# Side-chain replacements in a minibinder against Mini-ribonuclease 3

This site on bacterial Mini-ribonuclease 3 mixes acidic, basic and aromatic side chains across several helices and a neighbouring loop. A binder has to accommodate both kinds of charge while fitting closely enough to cover the nonpolar surface between them. Here an 87-residue minibinder approaches the site with two of its helices.

Target sequence: MEEKLIVEDNKDFIGIIRQVLDVKQVDVMSYSPLTLAYIGDDAYDLVIRTYLLGKGNMPVNKLNRMADGLVRAKAQSDMMDVIEPMLDEEEHAVYKRGRNAKSYTKAKNATVADYRRATGFEALMGYLYLQGRYVRMVELIRAGIIERLDADEI

Starting binder sequence: NEEDEVLTSRDQRAARKALYQLQMLISDPASSDLVRELAVAAQDHVSLDTIRRGRALREHYAGSPNAAIRRLLTELVAILERLHARQ

Here is the predicted structure of the unmutated complex.
Amino acid sequence: MEEKLIVEDNKDFIGIIRQVLDVKQVDVMSYSPLTLAYIGDDAYDLVIRTYLLGKGNMPVNKLNRMADGLVRAKAQSDMMDVIEPMLDEEEHAVYKRGRNAKSYTKAKNATVADYRRATGFEALMGYLYLQGRYVRMVELIRAGIIERLDADEI
Amino acid sequence: NEEDEVLTSRDQRAARKALYQLQMLISDPASSDLVRELAVAAQDHVSLDTIRRGRALREHYAGSPNAAIRRLLTELVAILERLHARQ
Repeated sequence: MEEKLIVEDNKDFIGIIRQVLDVKQVDVMSYSPLTLAYIGDDAYDLVIRTYLLGKGNMPVNKLNRMADGLVRAKAQSDMMDVIEPMLDEEEHAVYKRGRNAKSYTKAKNATVADYRRATGFEALMGYLYLQGRYVRMVELIRAGIIERLDADEI
Repeated sequence: NEEDEVLTSRDQRAARKALYQLQMLISDPASSDLVRELAVAAQDHVSLDTIRRGRALREHYAGSPNAAIRRLLTELVAILERLHARQ
């Protein structure tokens, strides 16, 4: 008898949190985009640090600097150049909601624009995390970081 | 040193979280833009002018009935001061 491992992985962590801490599943789209970005910041950071811990025998301060280089707003903004074309309509709408959240004035410079794009990226990460769509979340992260990392090695 | 780098990274993330929460709570566009500018500075370079602007924003909201805004601005200013001290 074959079982579907992908569904079990995606459900267990979020399901465990909800069951053990006695909280209900909420319609993820009912959260504001800034709430999604808030949790997405943590979820993305965890993925990146887990990946870097698995990569090698670097001193801890170098591992921390590499993590910072991947979780900073500029890095997340650059990742969206690769990720955005990969998104379906719903995912793209979530990204745009985060990117445009509370944007009453035009972006003053490229650094502010990067921060808005990063907020959109983290809203997308939070959306996928709360949905239990871990495979999709990590596949998008992989696409965004591999081109940054591999561009200098070849 | 290595501990300062880790503390700086944690403070930069904390500033970003404070920004998300403040933007959910603050509806005034000029204040919201300033909060965003302070969070951007936290990711790059925190000057004495950055701290001065943060303190002025905290004072602007000192009378707010929303305790979360007051707490978050107090936290944000403290983060900026720590970042500046390590630069």

All structures and outcomes described here are computed predictions, and none comes from an experiment. Each variant is made from the running best, initially the starting binder, and compared with it.

## S9→A

Following S9→A, how does the binder compare with the running best?

It is predicted to bind worse. S9, on binder helix 1, hydrogen-bonds to target N64, and alanine lacks the hydroxyl for that bond. The variant has no reliable modelled placement, so this explanation is only an inference.

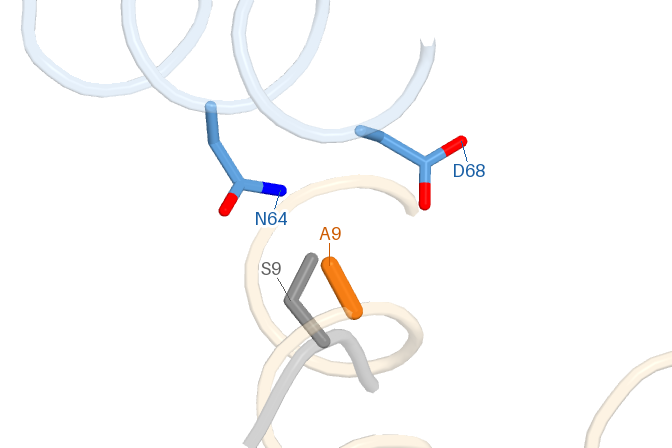
S9→A beside target N64 and D68, with the old side chain gray, the new one orange and target residues blue. These views use one predicted model apiece and draw its polar contacts as dashes; the text goes by what most predictions agree on, which may be fewer bonds.

## R13→G

Which direction does binding move with R13→G?

Downward, in the prediction. R13 on helix 1 lies against target D45 and forms a salt bridge with it. The variant cannot be placed with confidence, but glycine removes the charge and tends to destabilize helices, and either effect could contribute.

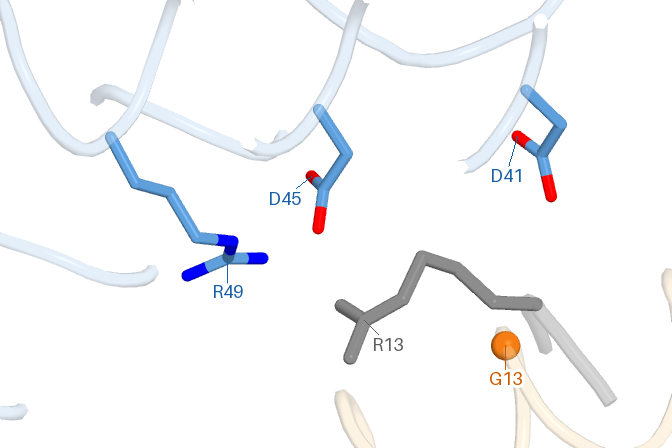
R13→G with target D41, D45 and R49.

## D33→E

Does D33→E compromise binding?

No, it is a large predicted improvement and becomes the running best. D33 on helix 2 hydrogen-bonds to target T105, whereas E33 forms a salt bridge with target R116. The charge is unchanged, so the extra reach probably matters. The gain comes even though binder K17 loses its bonds to target D41 and the Y38 backbone, and binder E37 stops packing against target K108.

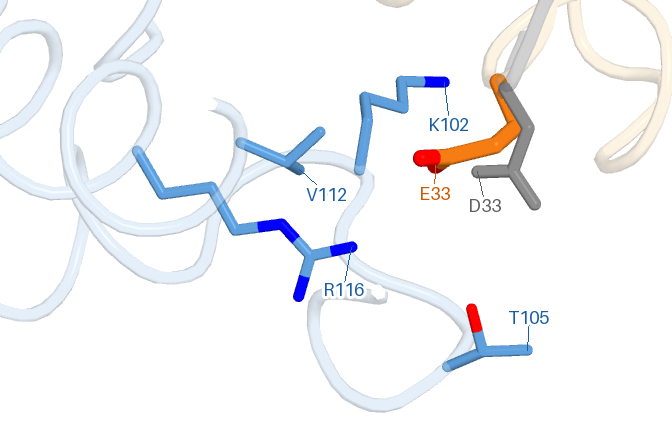
D33→E with target K102, T105, V112 and R116.

## A39→G

If only improvements are worth keeping, does A39→G qualify?

It doesn't; predicted binding goes down. The methyl group of A39 on helix 2 rests on target Y115, which glycine hardly reaches. Binder R16 and L19 also lose their packing on that ring, and new contacts elsewhere apparently fail to compensate.

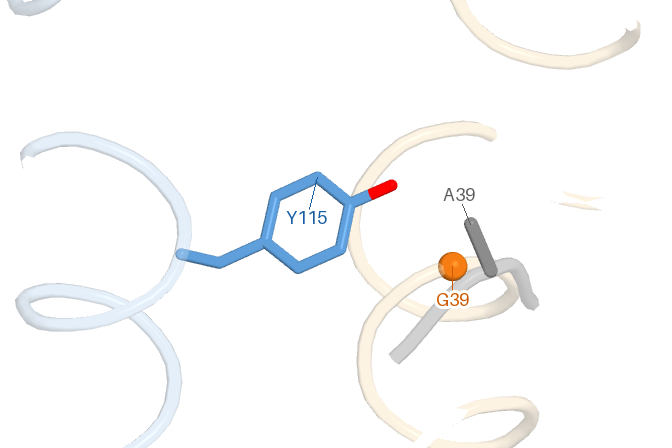
A39→G beside target Y115.

## A39→Y

Could A39→Y cost the binder some of its grip?

Yes, the modelled grip loosens greatly. Alanine fits against target Y115, but with tyrosine no dependable arrangement of the complex emerges. A likely reason is that the space is too small for another aromatic ring.

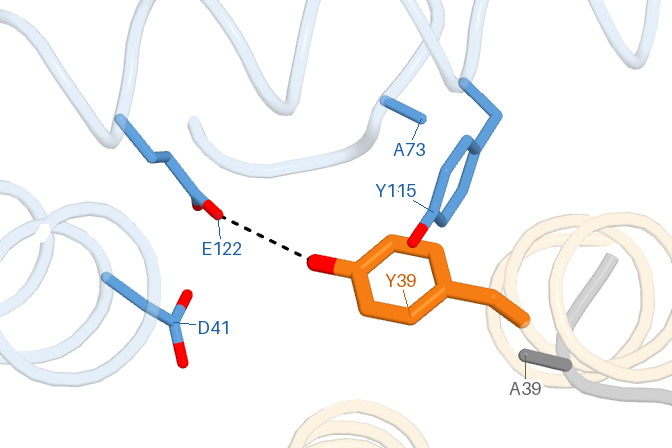
A39→Y with target D41, A73, Y115 and E122.

## E5→D

How does the binder compare with the running best after E5→D?

It is expected to bind worse. E5 on helix 1 forms a salt bridge with target R65, while D5 has only a backbone hydrogen bond to target N64. The shorter acid seems unable to reach the arginine from here.

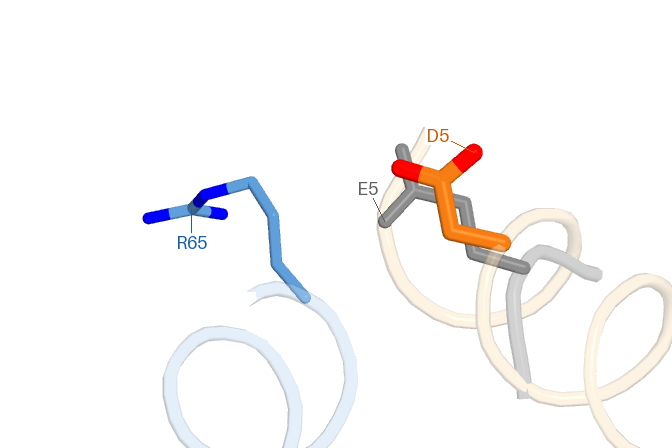
E5→D beside target R65.

## S9→A with E33 present

Which way does binding move when S9→A is made in the binder carrying E33?

Sharply downward, by prediction. In this running best, S9 hydrogen-bonds to both N64 and D68 of the target. Alanine again yields no trustworthy placement, consistent with a small polar side chain helping to seat helix 1.

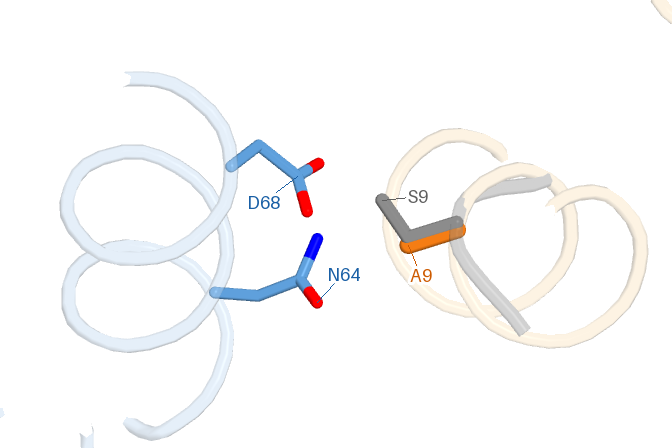
S9→A laid onto the earlier design's pose, with target N64 and D68.

## K17→M

Does K17→M compromise binding relative to the running best?

Yes, computed binding suffers. K17 on helix 1 lies along target Y38 and pairs its charge with target D42. Methionine keeps the Y38 contact and touches target D41, but cannot form a salt bridge. Packing alone appears a poor substitute beside these acids.

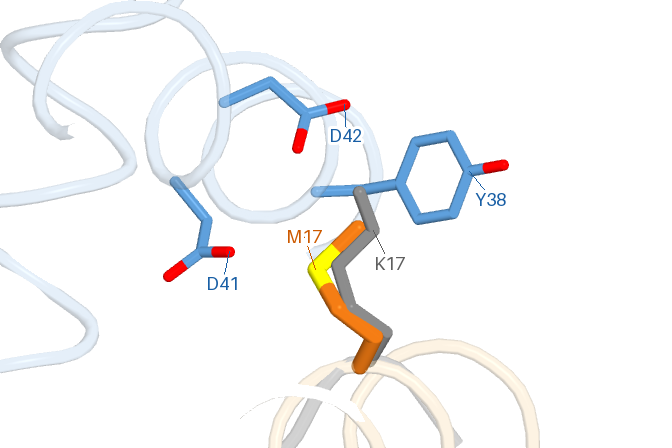
K17→M with target Y38, D41 and D42.

## S9→M

Does S9→M earn a place as an improvement?

It doesn't; predicted binding falls steeply. Methionine cannot reproduce serine's hydrogen bonds to target N64 and D68, and it needs much more room. Both may hurt, though the variant's position on the target is too uncertain to tell.

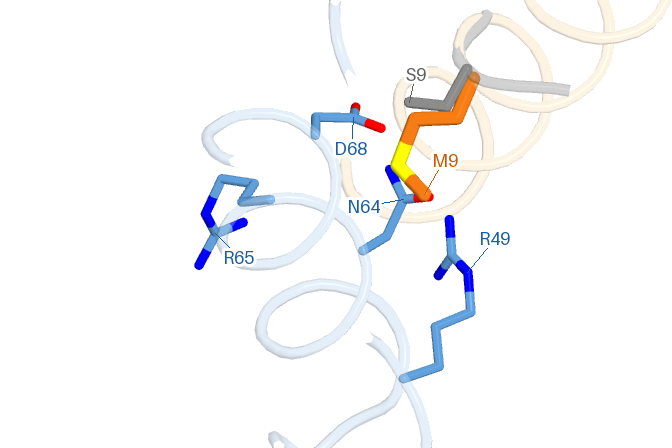
S9→M laid onto the earlier design's pose, with target R49, N64, R65 and D68.

## R36→F

Could R36→F weaken the binder's hold?

No, the predicted hold tightens, and F36 joins E33 in the running best. R36 on helix 2 hydrogen-bonds to the target backbone at A101 and K102, but also presses against the positively charged target R116. Phenylalanine instead nestles among target T105, V112 and Y115. Relief of repulsion and new nonpolar packing plausibly outweigh the lost bonds. Contacts also shift on helix 1, where binder E2 gains a salt bridge to target R65 and binder S9 trades its bond to target N64 for packing on D68.

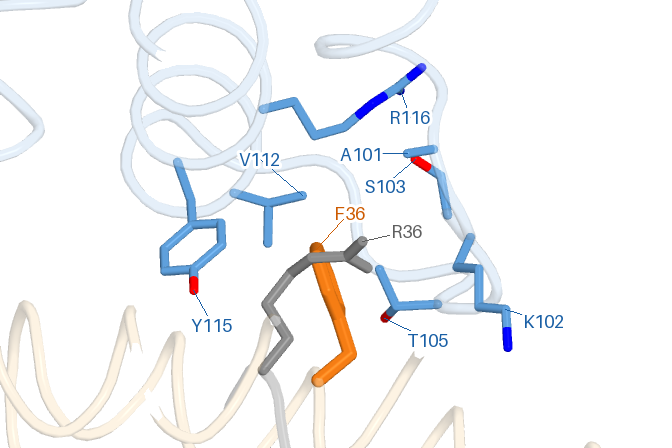
R36→F with target A101, K102, S103, T105, V112, Y115 and R116.

## L19→A

Following L19→A, how does the binder measure up?

It is predicted to bind far better, and A19 is carried forward. L19 on helix 1 leans on target Y115, which alanine only grazes. Binder F36 gains contact with target R116, while binder I26 loses a backbone hydrogen bond to target K102. Less bulk may let the helices settle around Y115, but the contacts do not explain so large a gain.

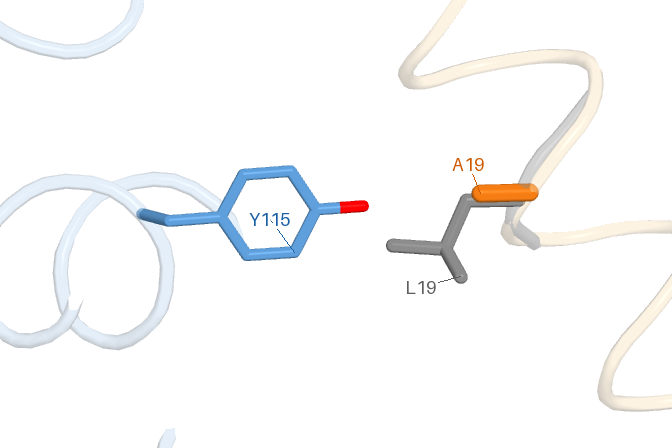
L19→A beside target Y115.

## E33→L

Where does binding go with E33→L?

Nowhere much; the prediction is about flat, and E33 stays. In the running best, E33 now lies against target Y104 and T105, without its earlier salt bridge. Leucine retains the Y104 contact, although both it and binder F36 lose touch with T105. This suggests that, with F36 and A19 present, position 33 needs no charge.

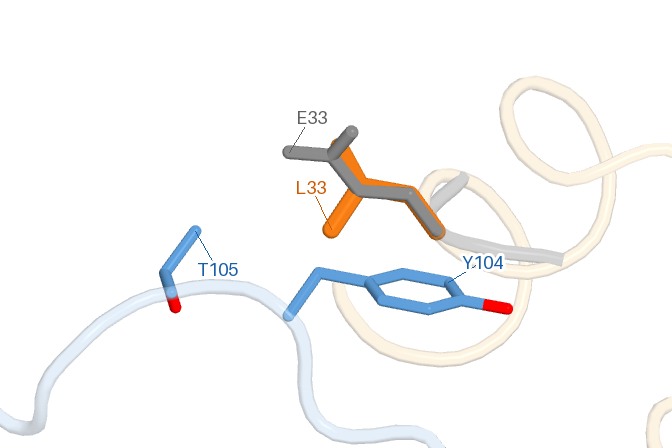
E33→L with target Y104 and T105.

## R13→H

Is binding compromised by R13→H?

Yes, it is predicted to weaken. R13 forms salt bridges with target D41, D42 and D45, despite the like charge of target R49 nearby. Histidine touches and hydrogen-bonds to D41 alone, and binder K17 loses its packing there. Shorter and mostly neutral, histidine probably cannot serve the whole acidic cluster.

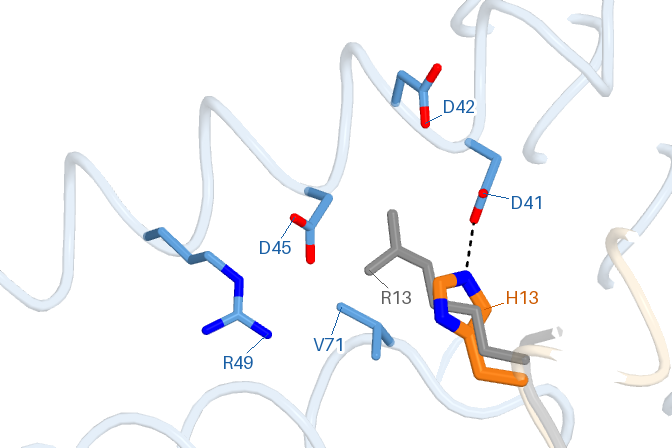
R13→H with target D41, D42, D45, R49 and V71.

## A39→E

Would A39→E make a shortlist limited to improvements?

It wouldn't; computed binding drops a long way. Glutamate exchanges alanine's packing on target Y115 for a salt bridge with target K102. Among other shifts, binder R16 loses its hydrogen bond to the backbone of target V71. Together with the glycine and tyrosine results, this points to a space suited to a methyl group.

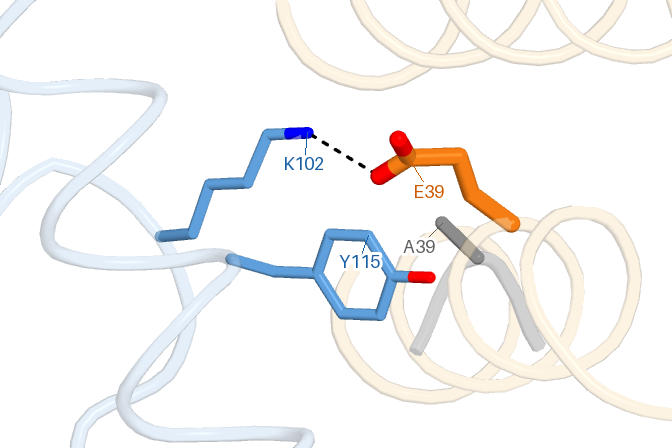
A39→E with target K102 and Y115.

## I26→D

Might I26→D cost the binder some grip?

No, the modelled grip stays much as before, and I26 is retained. This binder loop position only brushes target K102 with either side chain, which may be why such different chemistry matters so little.

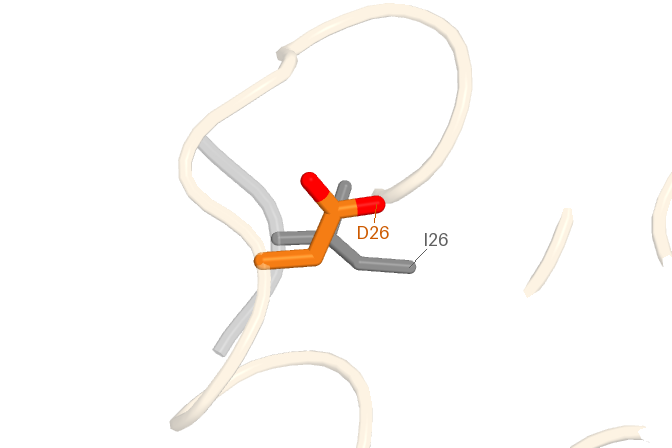
I26→D, with no target residue close enough to be drawn.

## M24→N

With M24→N, how does the binder compare with the running best?

It is expected to bind comparably, so M24 remains. Methionine on helix 1 covers target L34, T35 and Y38. Asparagine instead hydrogen-bonds to target S32 and T35, while binder Y20 picks up contact with L34. The new interactions seem to balance the lost packing.

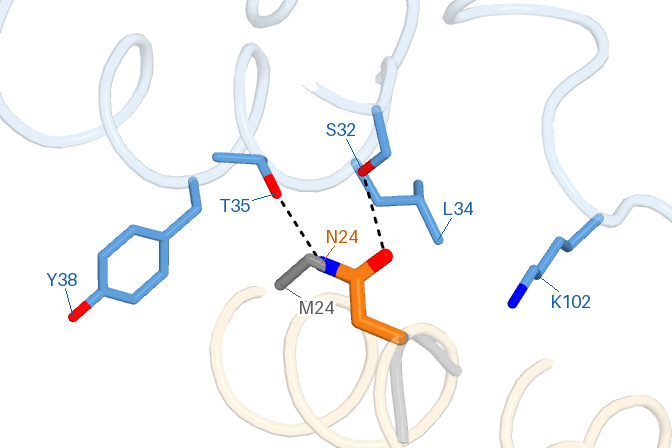
M24→N with target S32, L34, T35, Y38 and K102.

## D44→S

In which direction does D44→S move binding?

Neither; predicted binding is roughly level, and D44 is kept. This helix 2 aspartate rests against target T111, which serine scarcely meets. That contact appears to contribute little.

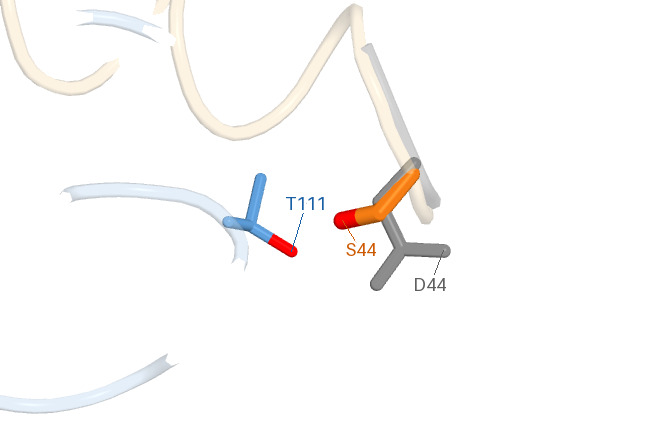
D44→S beside target T111.

## E2→D

Does E2→D compromise binding?

No, it about matches the running best in the prediction, and E2 stays. At this position near the start of helix 1, both acids lie against target R65 and form a salt bridge with it. Unlike at binder position 5, the shorter side chain still reaches its partner.

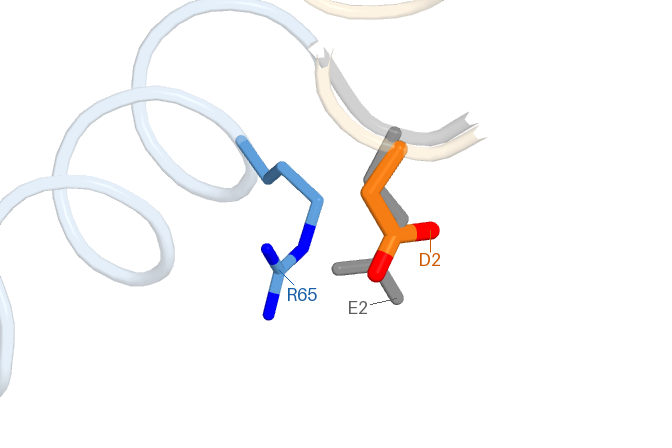
E2→D beside target R65.

## D33→E + R36→F + L19→A

Which design comes out best overall?

The binder carrying D33→E + R36→F + L19→A does. It is predicted to bind far better than the start, and its interface is modelled with confidence.

Final binder sequence: NEEDEVLTSRDQRAARKAAYQLQMLISDPASSELVFELAVAAQDHVSLDTIRRGRALREHYAGSPNAAIRRLLTELVAILERLHARQ

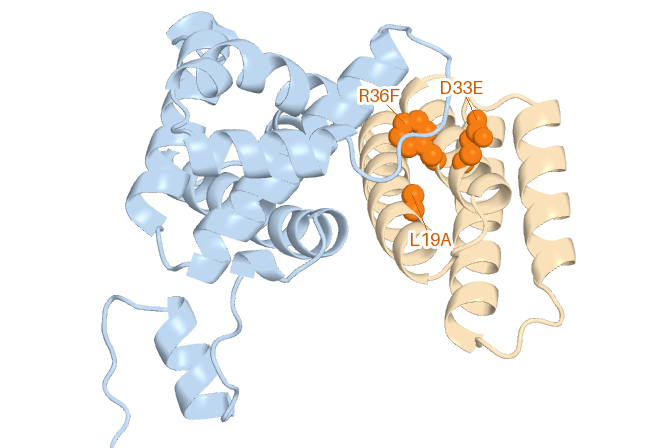
The whole final complex, with the target pale blue, the binder pale orange and the side chains that differ from the start as orange spheres.

## What does this target want from a binder?

On binder helix 1, the predictions favor long, positive side chains, R13 and K17, facing target D41, D42 and D45. They also favor serine at position 9, near target N64 and D68, and glutamate over aspartate at position 5. Binder R16 and Y20 both engage target E122 in the modelled interface, although no variant tests them.

Around target Y115, size appears decisive. The favored binder residues are alanine at 39, alanine over leucine at 19, and phenylalanine at 36, which packs across target V112, Y115 and R116. At binder position 33, glutamate is strongly preferred to aspartate, and leucine does about as well as glutamate once F36 and A19 are present. Binder positions 2, 24, 26 and 44 each tolerate the one replacement tried.

The predictions argue against removing the positive charges that face the acidic cluster, making binder position 9 nonpolar, shrinking or enlarging binder A39, and placing arginine at binder position 36 beside target R116.